Biochemist: A tryptophan sits in a loop of our target, a bacterial protein of the polyketide cyclase / dehydrase and lipid transport family. Facing it is an 89-residue minibinder with three helices.

The target sequence is: MFVTADTEVTVQADPNDLWEYAANPENWTASNPKEHYGLIYFCPENRPAQGVEFHQRERVAGVYADLRGRIVYMEKPNLTVWAGTATYKLLWGLFRFHLPEGGVFKLERTESGTKASHNVYIDFPNSLWGRMLRWIFLNILNGQKAVYDHTYRELVYFKEKLENK

The starting binder is: GLEKLKKKLKKFLDSGPPNAKEQAKDIKELKDVFDEYFTEKIKEQKEKIKKAGGEEKEALEKALKLIKLMHKSWMKFFSKLEKKAKAKQ

Backbone model:
């Protein structure tokens, strides 16, 4: 059972410049400073590349999430596909659960720059436990809006930084 | 109701861990709020069933079964967490 958020912005910058800016984990972390706490790519360059694993510490819908994933497909600078598992921690770690998550970061060249999008999903298992978790996420945590806002702020940050040098 | 659940759960999102005695107390309070919510939902659903007939009544009865299962499952879950918090004392 998916919860999805599809976000996009138009950026007056070259797609290669936008990709290089966003690929820097410090810039990715800074793109949502209230909800991103750190990002590491497990390779010498510390950058996204085909097959590279990553670890991001963040907060989603107010809940601490430890996301571990992999760049499953990349066609630089246009397309970066990631997938992983987020470990959510509530009640000081006593209430923990794991949800598959993934996304597509896409940069499309336009006449005046780039159309940037980040489309993400959270996959709630089709089980009683998955239904219970989804119920909390959507009804208690305002999760649909939270995921959209989290993702959209990333794109807005990149737009502001690349347009206002 | 639902707003009480929201307030209680969100209180713990930004707080650091209290001592073990307070952890068990806070988990018990959250359990009680979930119990109150689902008890009320079960009562509301039973009243809807009394007023319904045909296919609508059958659908409401299936939903009641799920609501009861969720209620029971949340109570078991919070009881286990309460035990975990006490065990750390």
């Amino acid at each position: 059972m998916f919860v999805t958020a599809d976000t996009e912005v138009t950026v007056q910058a070259d797609p290669n410049d936008l990709w290089e800016y966003a690929a820097n984990p410090e810039n990715w972390t800074a793109s949502n400073p209230k909800e991103h706490y750190g990002l590491i790519y497990f390779c010498p360059e510390n950058r996204p590349a085909q097959g590279v694993e990553f670890h991001q510490r963040e907060r989603v819908a107010g809940v601490y999430a430890d996301l571990r994933g992999r760049i499953v497909y990349m066609e630089k600078p246009n397309l970066t596909v990631w997938a992983g598992t987020a470990t959510y921690k509530l009640l000081w770690g006593l209430f923990r659960f794991h949800l598959p998550e993934g996304g597509v970061f896409k940069l499309e060249r336009t006449e005046s720059g780039t159309k940037a999008s980040h489309n993400v999903y959270i996959d709630f298992p089709n089980s009683l436990w998955g239904r219970m978790l989804r119920w909390i996420f959507l009804n208690i945590l305002n999760g649909q809006k939270a995921v959209y806002d989290h993702t959209y702020r990333e794109l807005v940050y990149f737009k502001e930084k690349l347009e206002n040098k | 109701g639902l707003e009480k659940l929201k307030k209680k759960l969100k209180k713990f999102l930004d707080s650091g861990p209290p001592n073990a005695k307070e952890q068990a107390k806070d988990i018990k309070e959250l359990k009680d709020v979930f119990d109150e919510y689902f008890t009320e939902k079960i009562k509301e659903q039973k009243e809807k069933i009394k007023k319904a007939g045909g296919e609508e009544k059958e659908a409401l009865e299936k939903a009641l079964k799920l609501i009861k299962l969720m209620h029971k499952s949340w109570m078991k879950f919070f009881s286990k967490l309460e035990k975990k918090a006490k065990a750390k004392q």

How do they meet?

Structural biologist: Every structure and change in binding here is computed, not measured. That tryptophan is the target's Trp92, and its loop also carries Leu91 and Leu94, followed by Phe95 in a strand. The binder covers these and a largely hydrophobic helical stretch of the target, from Leu128 to Ile140. Each step is compared with the parent sequence, the best design up to that point.

Biochemist: Say what changing the binder's Ser73 to Gly does to the interaction.

Structural biologist: It is predicted to tighten it greatly, and this becomes the parent sequence. Ser73, in the third helix, rests against the target's Met132, which glycine only grazes. Glycine usually costs a helix some stability, but removing a hydroxyl from beside a greasy methionine may more than repay that, or may let the helices settle closer.

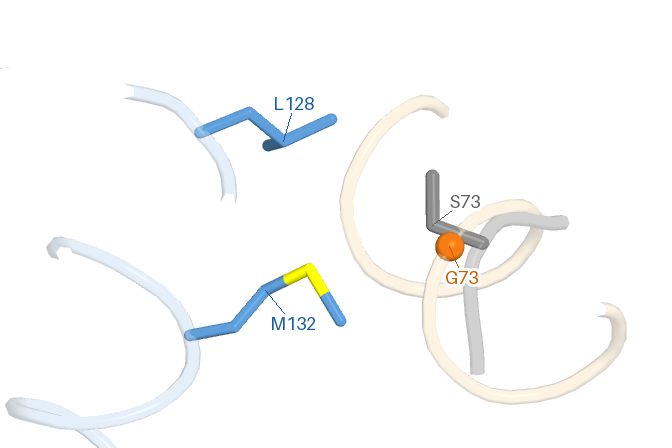
Binder Ser73 to Gly beside target Leu128 and Met132, with the old side chain gray, the new residue orange and the target's residues blue. Throughout, dashed lines are the polar contacts of just the one model drawn; the description keeps to bonds found in a majority of the models.

Biochemist: Do Tyr37 to Ile and Leu69 to Gln together weaken binding?

Structural biologist: Yes, severely in the prediction, so the parent sequence stays. The binder's Tyr37, in the second helix, lies against the target's Trp135, and its Leu69, in the third, against the target's Leu128. The variant has no reliable placement, so its contacts are unknown. Losing an aromatic partner for tryptophan could hurt, as could making a hydrophobic contact polar.

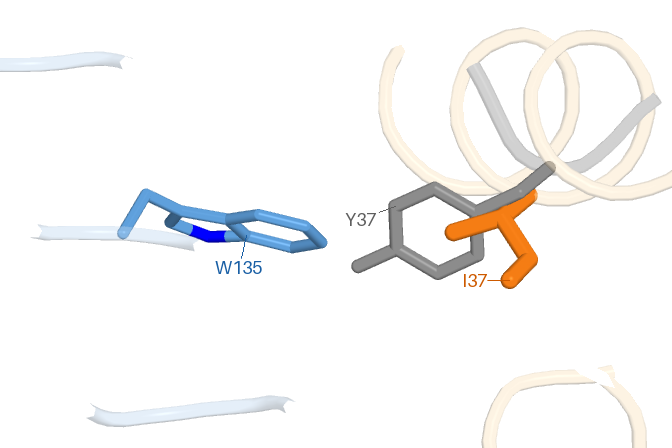
Binder Tyr37 to Ile, with target Trp135.

Biochemist: Is binding gained or reduced with Leu5 to Asp and Phe38 to Leu?

Structural biologist: Predicted binding is greatly reduced, and neither edit is kept. Leu5, in the binder's first helix, meets the target's Ile140, while Phe38, in the second, meets the target's Trp135. The new complex is too uncertain to read. Burying aspartate's charge against isoleucine is probably costly, and leucine offers tryptophan less flat surface, but the effects can't be separated.

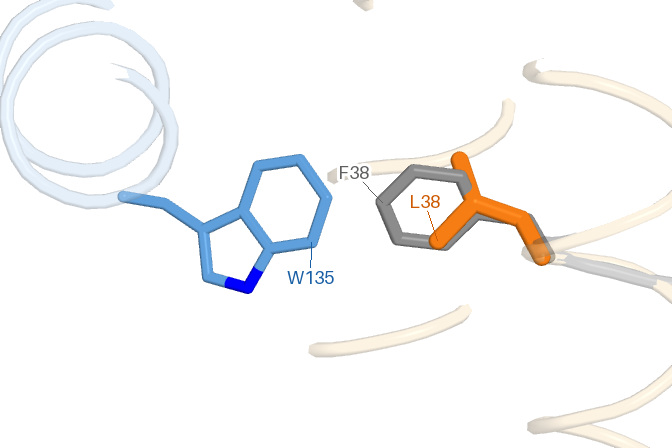
Binder Phe38 to Leu near target Trp135, with the variant laid onto the earlier design's pose.

Biochemist: After Trp74 to Phe and Phe77 to Leu, how well does it bind?

Structural biologist: It is expected to bind far better, and both edits join the parent sequence. In the third helix, Trp74 touches the target's Phe95, Met132 and Ile136; Phe74 exchanges Phe95 for Trp135. Leu77 keeps the old ring's contacts with the target's Phe95 and Trp129 and adds Met132. Elsewhere, the binder's Lys84 gains a hydrogen bond to the backbone of the target's Leu94, although its Leu81 leaves that residue and its Leu9 leaves Ile136. Smaller hydrophobic side chains may fit the target helix more closely, with the credit belonging to the pair.

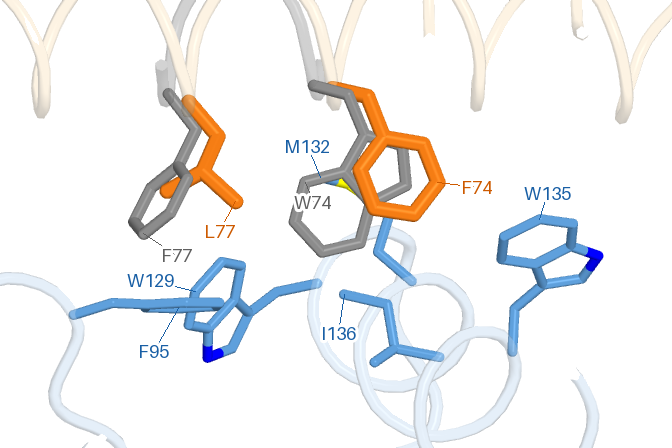
Binder Trp74 to Phe and Phe77 to Leu, with target Phe95, Trp129, Met132, Trp135 and Ile136.

Biochemist: Predict the effect of Asp14 to Gly and Pro18 to Leu on complex formation.

Structural biologist: It is predicted to be strongly disfavoured, so both are dropped. Asp14, in the first helix, has no lasting target contact, and glycine merely brushes the target's Trp92. Pro18, in the following loop, leans on Trp92, whereas leucine finds no steady partner. The binder's Leu13 gains the target's Leu141, but its Leu69 loses Leu128. Adding glycine and removing proline could both slacken the turn beside the tryptophan.

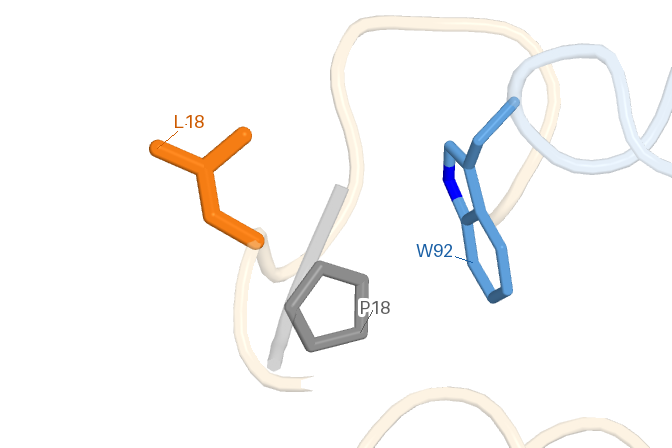
Binder Pro18 to Leu, with target Trp92.

Biochemist: What do Leu66 to Phe, Phe74 to Asn and Leu81 to Met do to the interaction?

Structural biologist: They loosen the modelled interaction greatly, and the parent sequence stands. All lie in the third helix. Leu66 contacts the target's Arg131, Phe74 its Met132, Trp135 and Ile136, and Leu81 its Phe95. No trustworthy arrangement emerges afterwards. I suspect the polar asparagine amid hydrophobic neighbours, though this step doesn't isolate it.

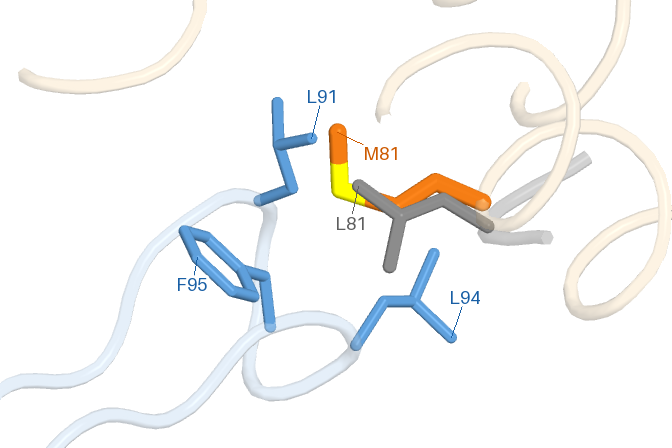
Binder Leu81 to Met, with target Leu91, Leu94 and Phe95.

Biochemist: Do Asp26 to Asn, Lys41 to Arg and Leu77 to Phe weaken binding?

Structural biologist: Yes, they are predicted to, and they aren't carried forward. In the second helix, position 26 touches the target's Trp92 either way, and position 41 has no steady contact either way. Restoring Phe77 keeps the target's Phe95 and Trp129 but gives up Met132. The binder's Ile27 and Leu81 pick up the target's Leu94, while its Leu13 loses the target's Gly62. Leucine may simply fit better at 77, but the accompanying edits leave that unproven.

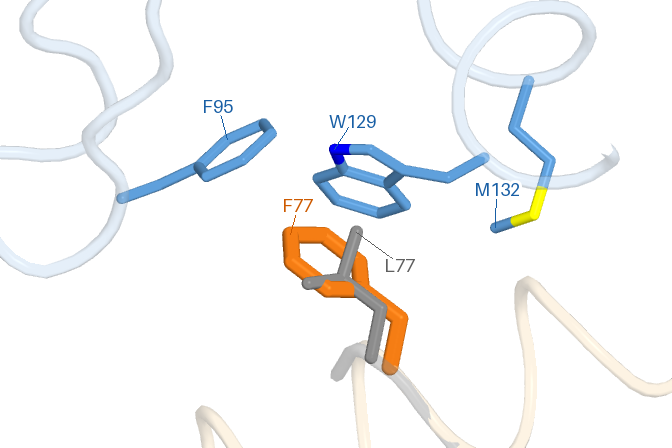
Binder Leu77 to Phe, with target Phe95, Trp129 and Met132.

Biochemist: Is binding gained or reduced with Lys6 to Met and Asp26 to Val?

Structural biologist: Reduced, by the prediction, so we keep the parent sequence. Methionine, like lysine, reaches the target's Ile140 from the first helix, and valine still meets the target's Trp92. Around them, the binder's Phe12 loses Leu91 and its Ile27 loses Trp92, although its Leu81 gains Leu94. Valine's branching suits helices poorly and might disturb its neighbours. Making contacts greasier doesn't necessarily help.

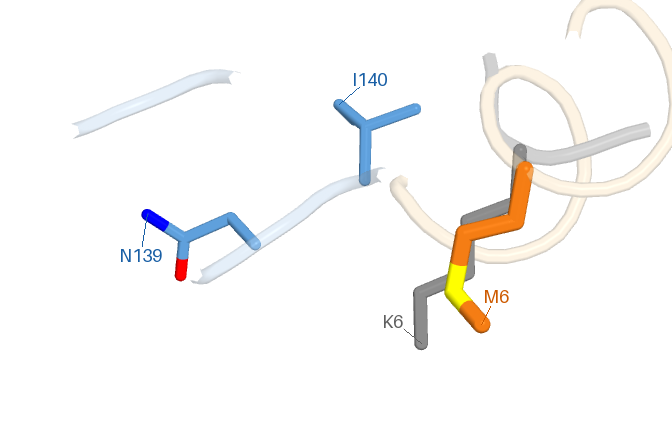
Binder Lys6 to Met, with target Asn139 and Ile140.

Biochemist: After Gln23 to Ser, how well does it bind?

Structural biologist: Less well, the prediction suggests, so glutamine stays. Both residues touch the target's Trp92 from the second helix. With serine, however, the binder's Asp26 loses that tryptophan and its Leu69 loses the target's Leu128, while its Leu81 gains Leu94. Glutamine's greater length and better helix-forming tendency may help seat the ring.

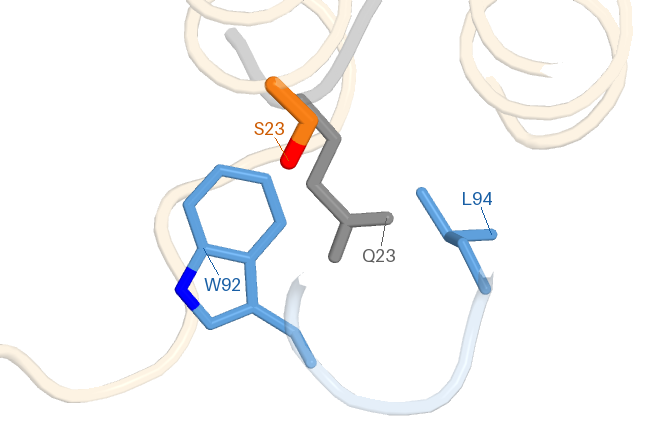
Binder Gln23 to Ser, with target Trp92 and Leu94.

Biochemist: Predict how Leu30 to Phe and Leu81 to Tyr affect complex formation.

Structural biologist: It is predicted to be heavily disfavoured, and both edits are discarded. Leu30, in the second helix, sits against the target's Leu91, a contact phenylalanine fails to hold. Tyr81 retains the target's Phe95 and adds Leu94, including a hydrogen bond to its backbone. Yet the binder's Leu5, Leu69 and Leu77 lose the target's Trp135, Leu128 and Met132, respectively. The larger rings may lever the binder away from the target helix, outweighing the local gain.

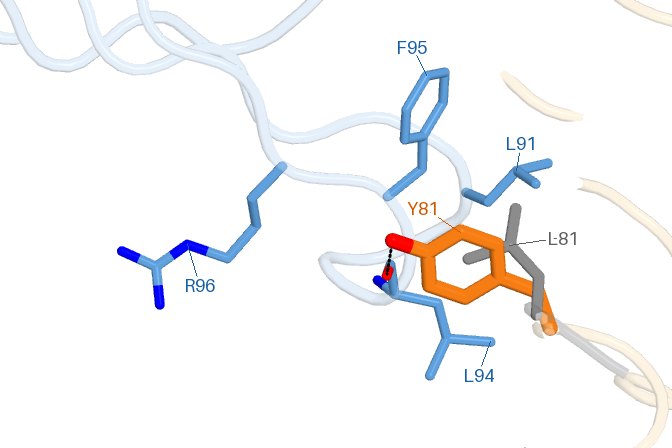
Binder Leu81 to Tyr, with target Leu91, Leu94, Phe95 and Arg96.

Biochemist: Say what Leu2 to Asn, Phe74 to Ala and Leu81 to Phe do to the interaction.

Structural biologist: The computed interaction is far looser, leaving the parent sequence unchanged. Leu2, early in the first helix, covers the target's Trp135 and Ile140; Phe74 lies on the target's Met132, Trp135 and Ile136, and Leu81 on its Phe95. The variant can't be placed with confidence. Asparagine and alanine both remove hydrophobic surface facing Trp135, a plausible cause, though added bulk at 81 may contribute.

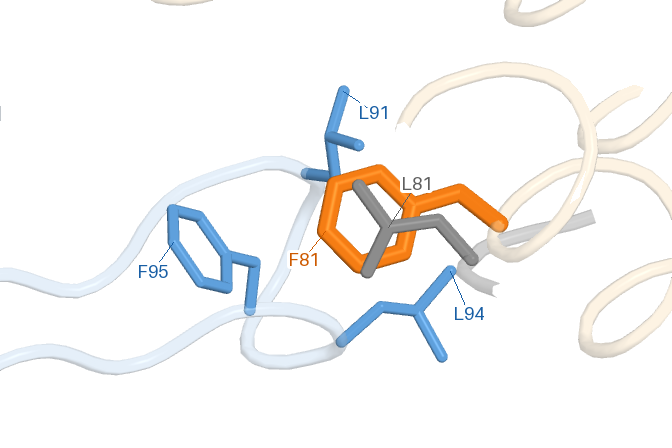
Binder Leu81 to Phe, with target Leu91, Leu94 and Phe95.

Biochemist: Does Gln23 to Trp weaken binding?

Structural biologist: Yes, predicted binding falls, and glutamine stays again. The new ring keeps the target's Trp92 and reaches its Leu94, which the binder's Lys88 also picks up. But the binder's Asp26 and Ile27 lose Trp92, and its Leu13 loses the target's Gly62. Since both serine and tryptophan fare worse, this position seems to suit a medium-sized, flexible side chain that lets its neighbours reach the target.

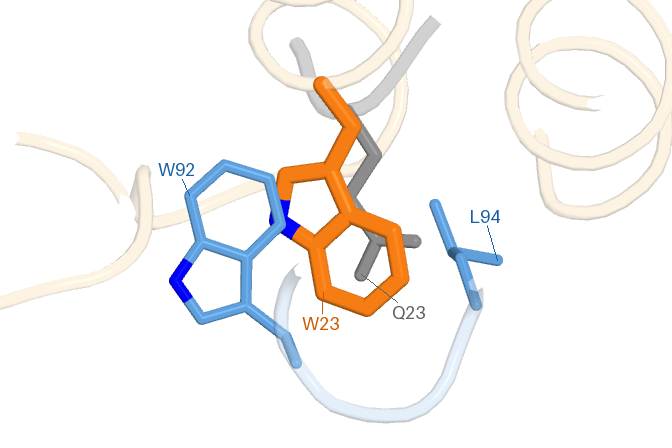
Binder Gln23 to Trp, with target Trp92 and Leu94.

Biochemist: Is binding gained or reduced with Pro17 to Glu, Asp26 to Asn and Glu82 to Ile?

Structural biologist: Gained, according to the prediction, and all three enter the parent sequence. Position 17, in the loop, and position 26 both keep touching the target's Trp92. Position 82, in the third helix, has no stable contact before or after. The binder's Ser15 now hydrogen-bonds to Trp92, its Leu13 gains the target's Val63, and its Leu81 regains Leu94. Releasing proline's constraint might let the loop adjust around the ring, but no single edit earns the credit. Asn26 also appears in an earlier, poorer variant.

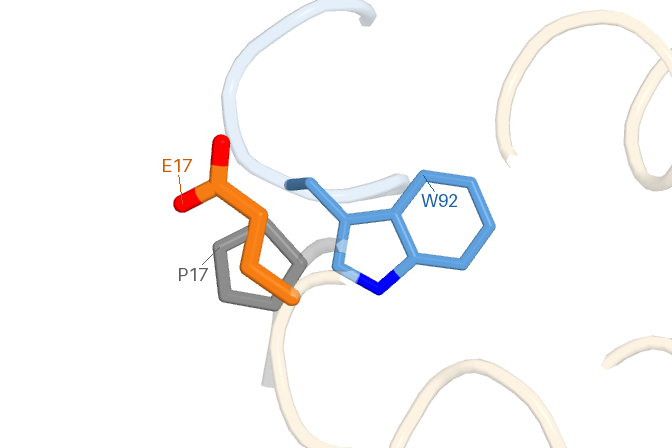
Binder Pro17 to Glu, with target Trp92.

Biochemist: After Lys10 to Ala, Leu30 to Ile and Phe38 to Met, how well does it bind?

Structural biologist: It is expected to bind far less well, so none is retained. In the first helix, Ala10 loses lysine's faint touch on the target's Ile140. Ile30 only skims the target's Leu91, Met38 fails to hold its Trp135, and the binder's Leu13 loses the target's Val63. Isoleucine branches nearer the backbone than leucine, and methionine lacks phenylalanine's flat face, so shape probably matters even when hydrophobic character is preserved.

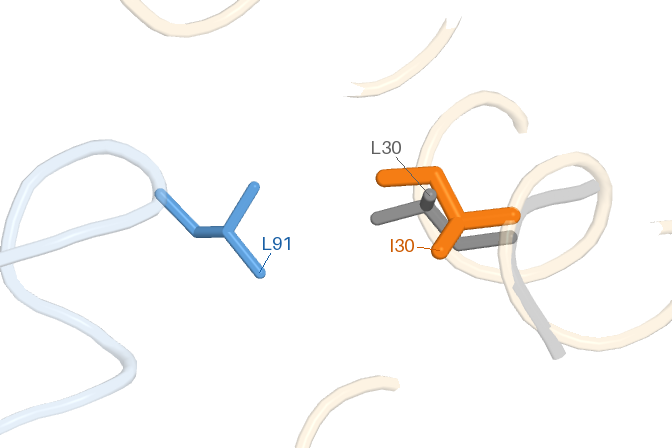
Binder Leu30 to Ile, with target Leu91.

Biochemist: Predict the outcome of Lys6 to Leu, Leu13 to Val and Pro18 to Thr.

Structural biologist: Complex formation is predicted to be strongly disfavoured, and the parent sequence holds. Beforehand, Lys6 meets the target's Ile140, Leu13 reaches from the first helix to the target's Gly62, Val63 and Leu90, and Pro18 meets its Trp92. None of the replacements keeps a steady contact. The binder shifts, its Leu2 and Leu5 leaving the target's Trp135 and its Leu9 leaving Ile140. Valine's shorter reach and a less rigid loop may together unseat the first helix.

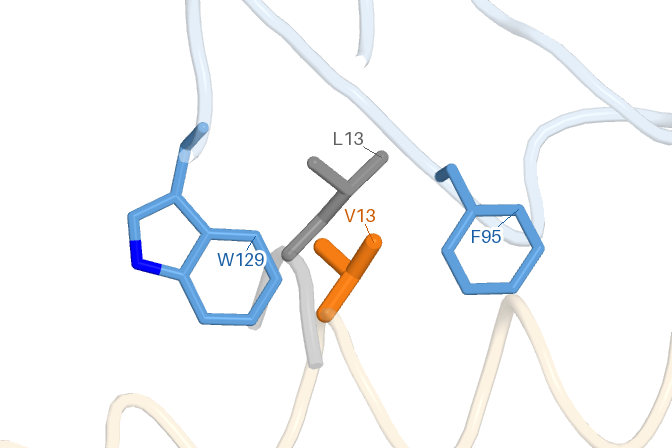
Binder Leu13 to Val with target Phe95 and Trp129, the old binder laid onto the new pose.

Biochemist: Which design is best overall?

Structural biologist: The one carrying Ser73 to Gly, Trp74 to Phe, Phe77 to Leu, Pro17 to Glu, Asp26 to Asn and Glu82 to Ile. It is predicted to bind far better than the start, with a confidently modelled interface.

Its sequence is: GLEKLKKKLKKFLDSGEPNAKEQAKNIKELKDVFDEYFTEKIKEQKEKIKKAGGEEKEALEKALKLIKLMHKGFMKLFSKLIKKAKAKQ

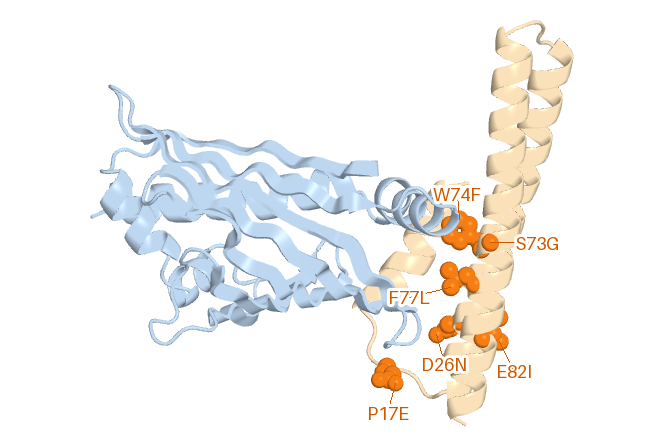
The whole final complex, with the target pale blue, the binder pale orange and the side chains that differ from the start as orange spheres.

Biochemist: So what does this target want from a binder?

Structural biologist: The predictions favour closely fitted hydrophobic side chains along the target's helical stretch. On the binder, that means tiny Gly73 near the target's Met132, with Phe74 and Leu77 alongside. Aromatic residues at 34, 37 and 38 face the target's Trp135, and leucines at 5 and 9 cover its Ile140.

Around the target's Trp92, they favour a hydrogen bond from the binder's Ser15, proline at 18 and a medium-sized glutamine at 23. Leucine suits binder position 13 against the target's Gly62, Val63 and Leu90, position 30 against its Leu91, and position 81 against its Leu94 and Phe95, with the binder's Lys84 bonding to the backbone there.

They discourage polar or charged replacements at the hydrophobic contacts, shrinking position 74 to alanine, and larger rings at 23, 30, 77 or 81. Only positions 23 and 73 are edited alone, so the other preferences are inferred from combined edits and modelled contacts.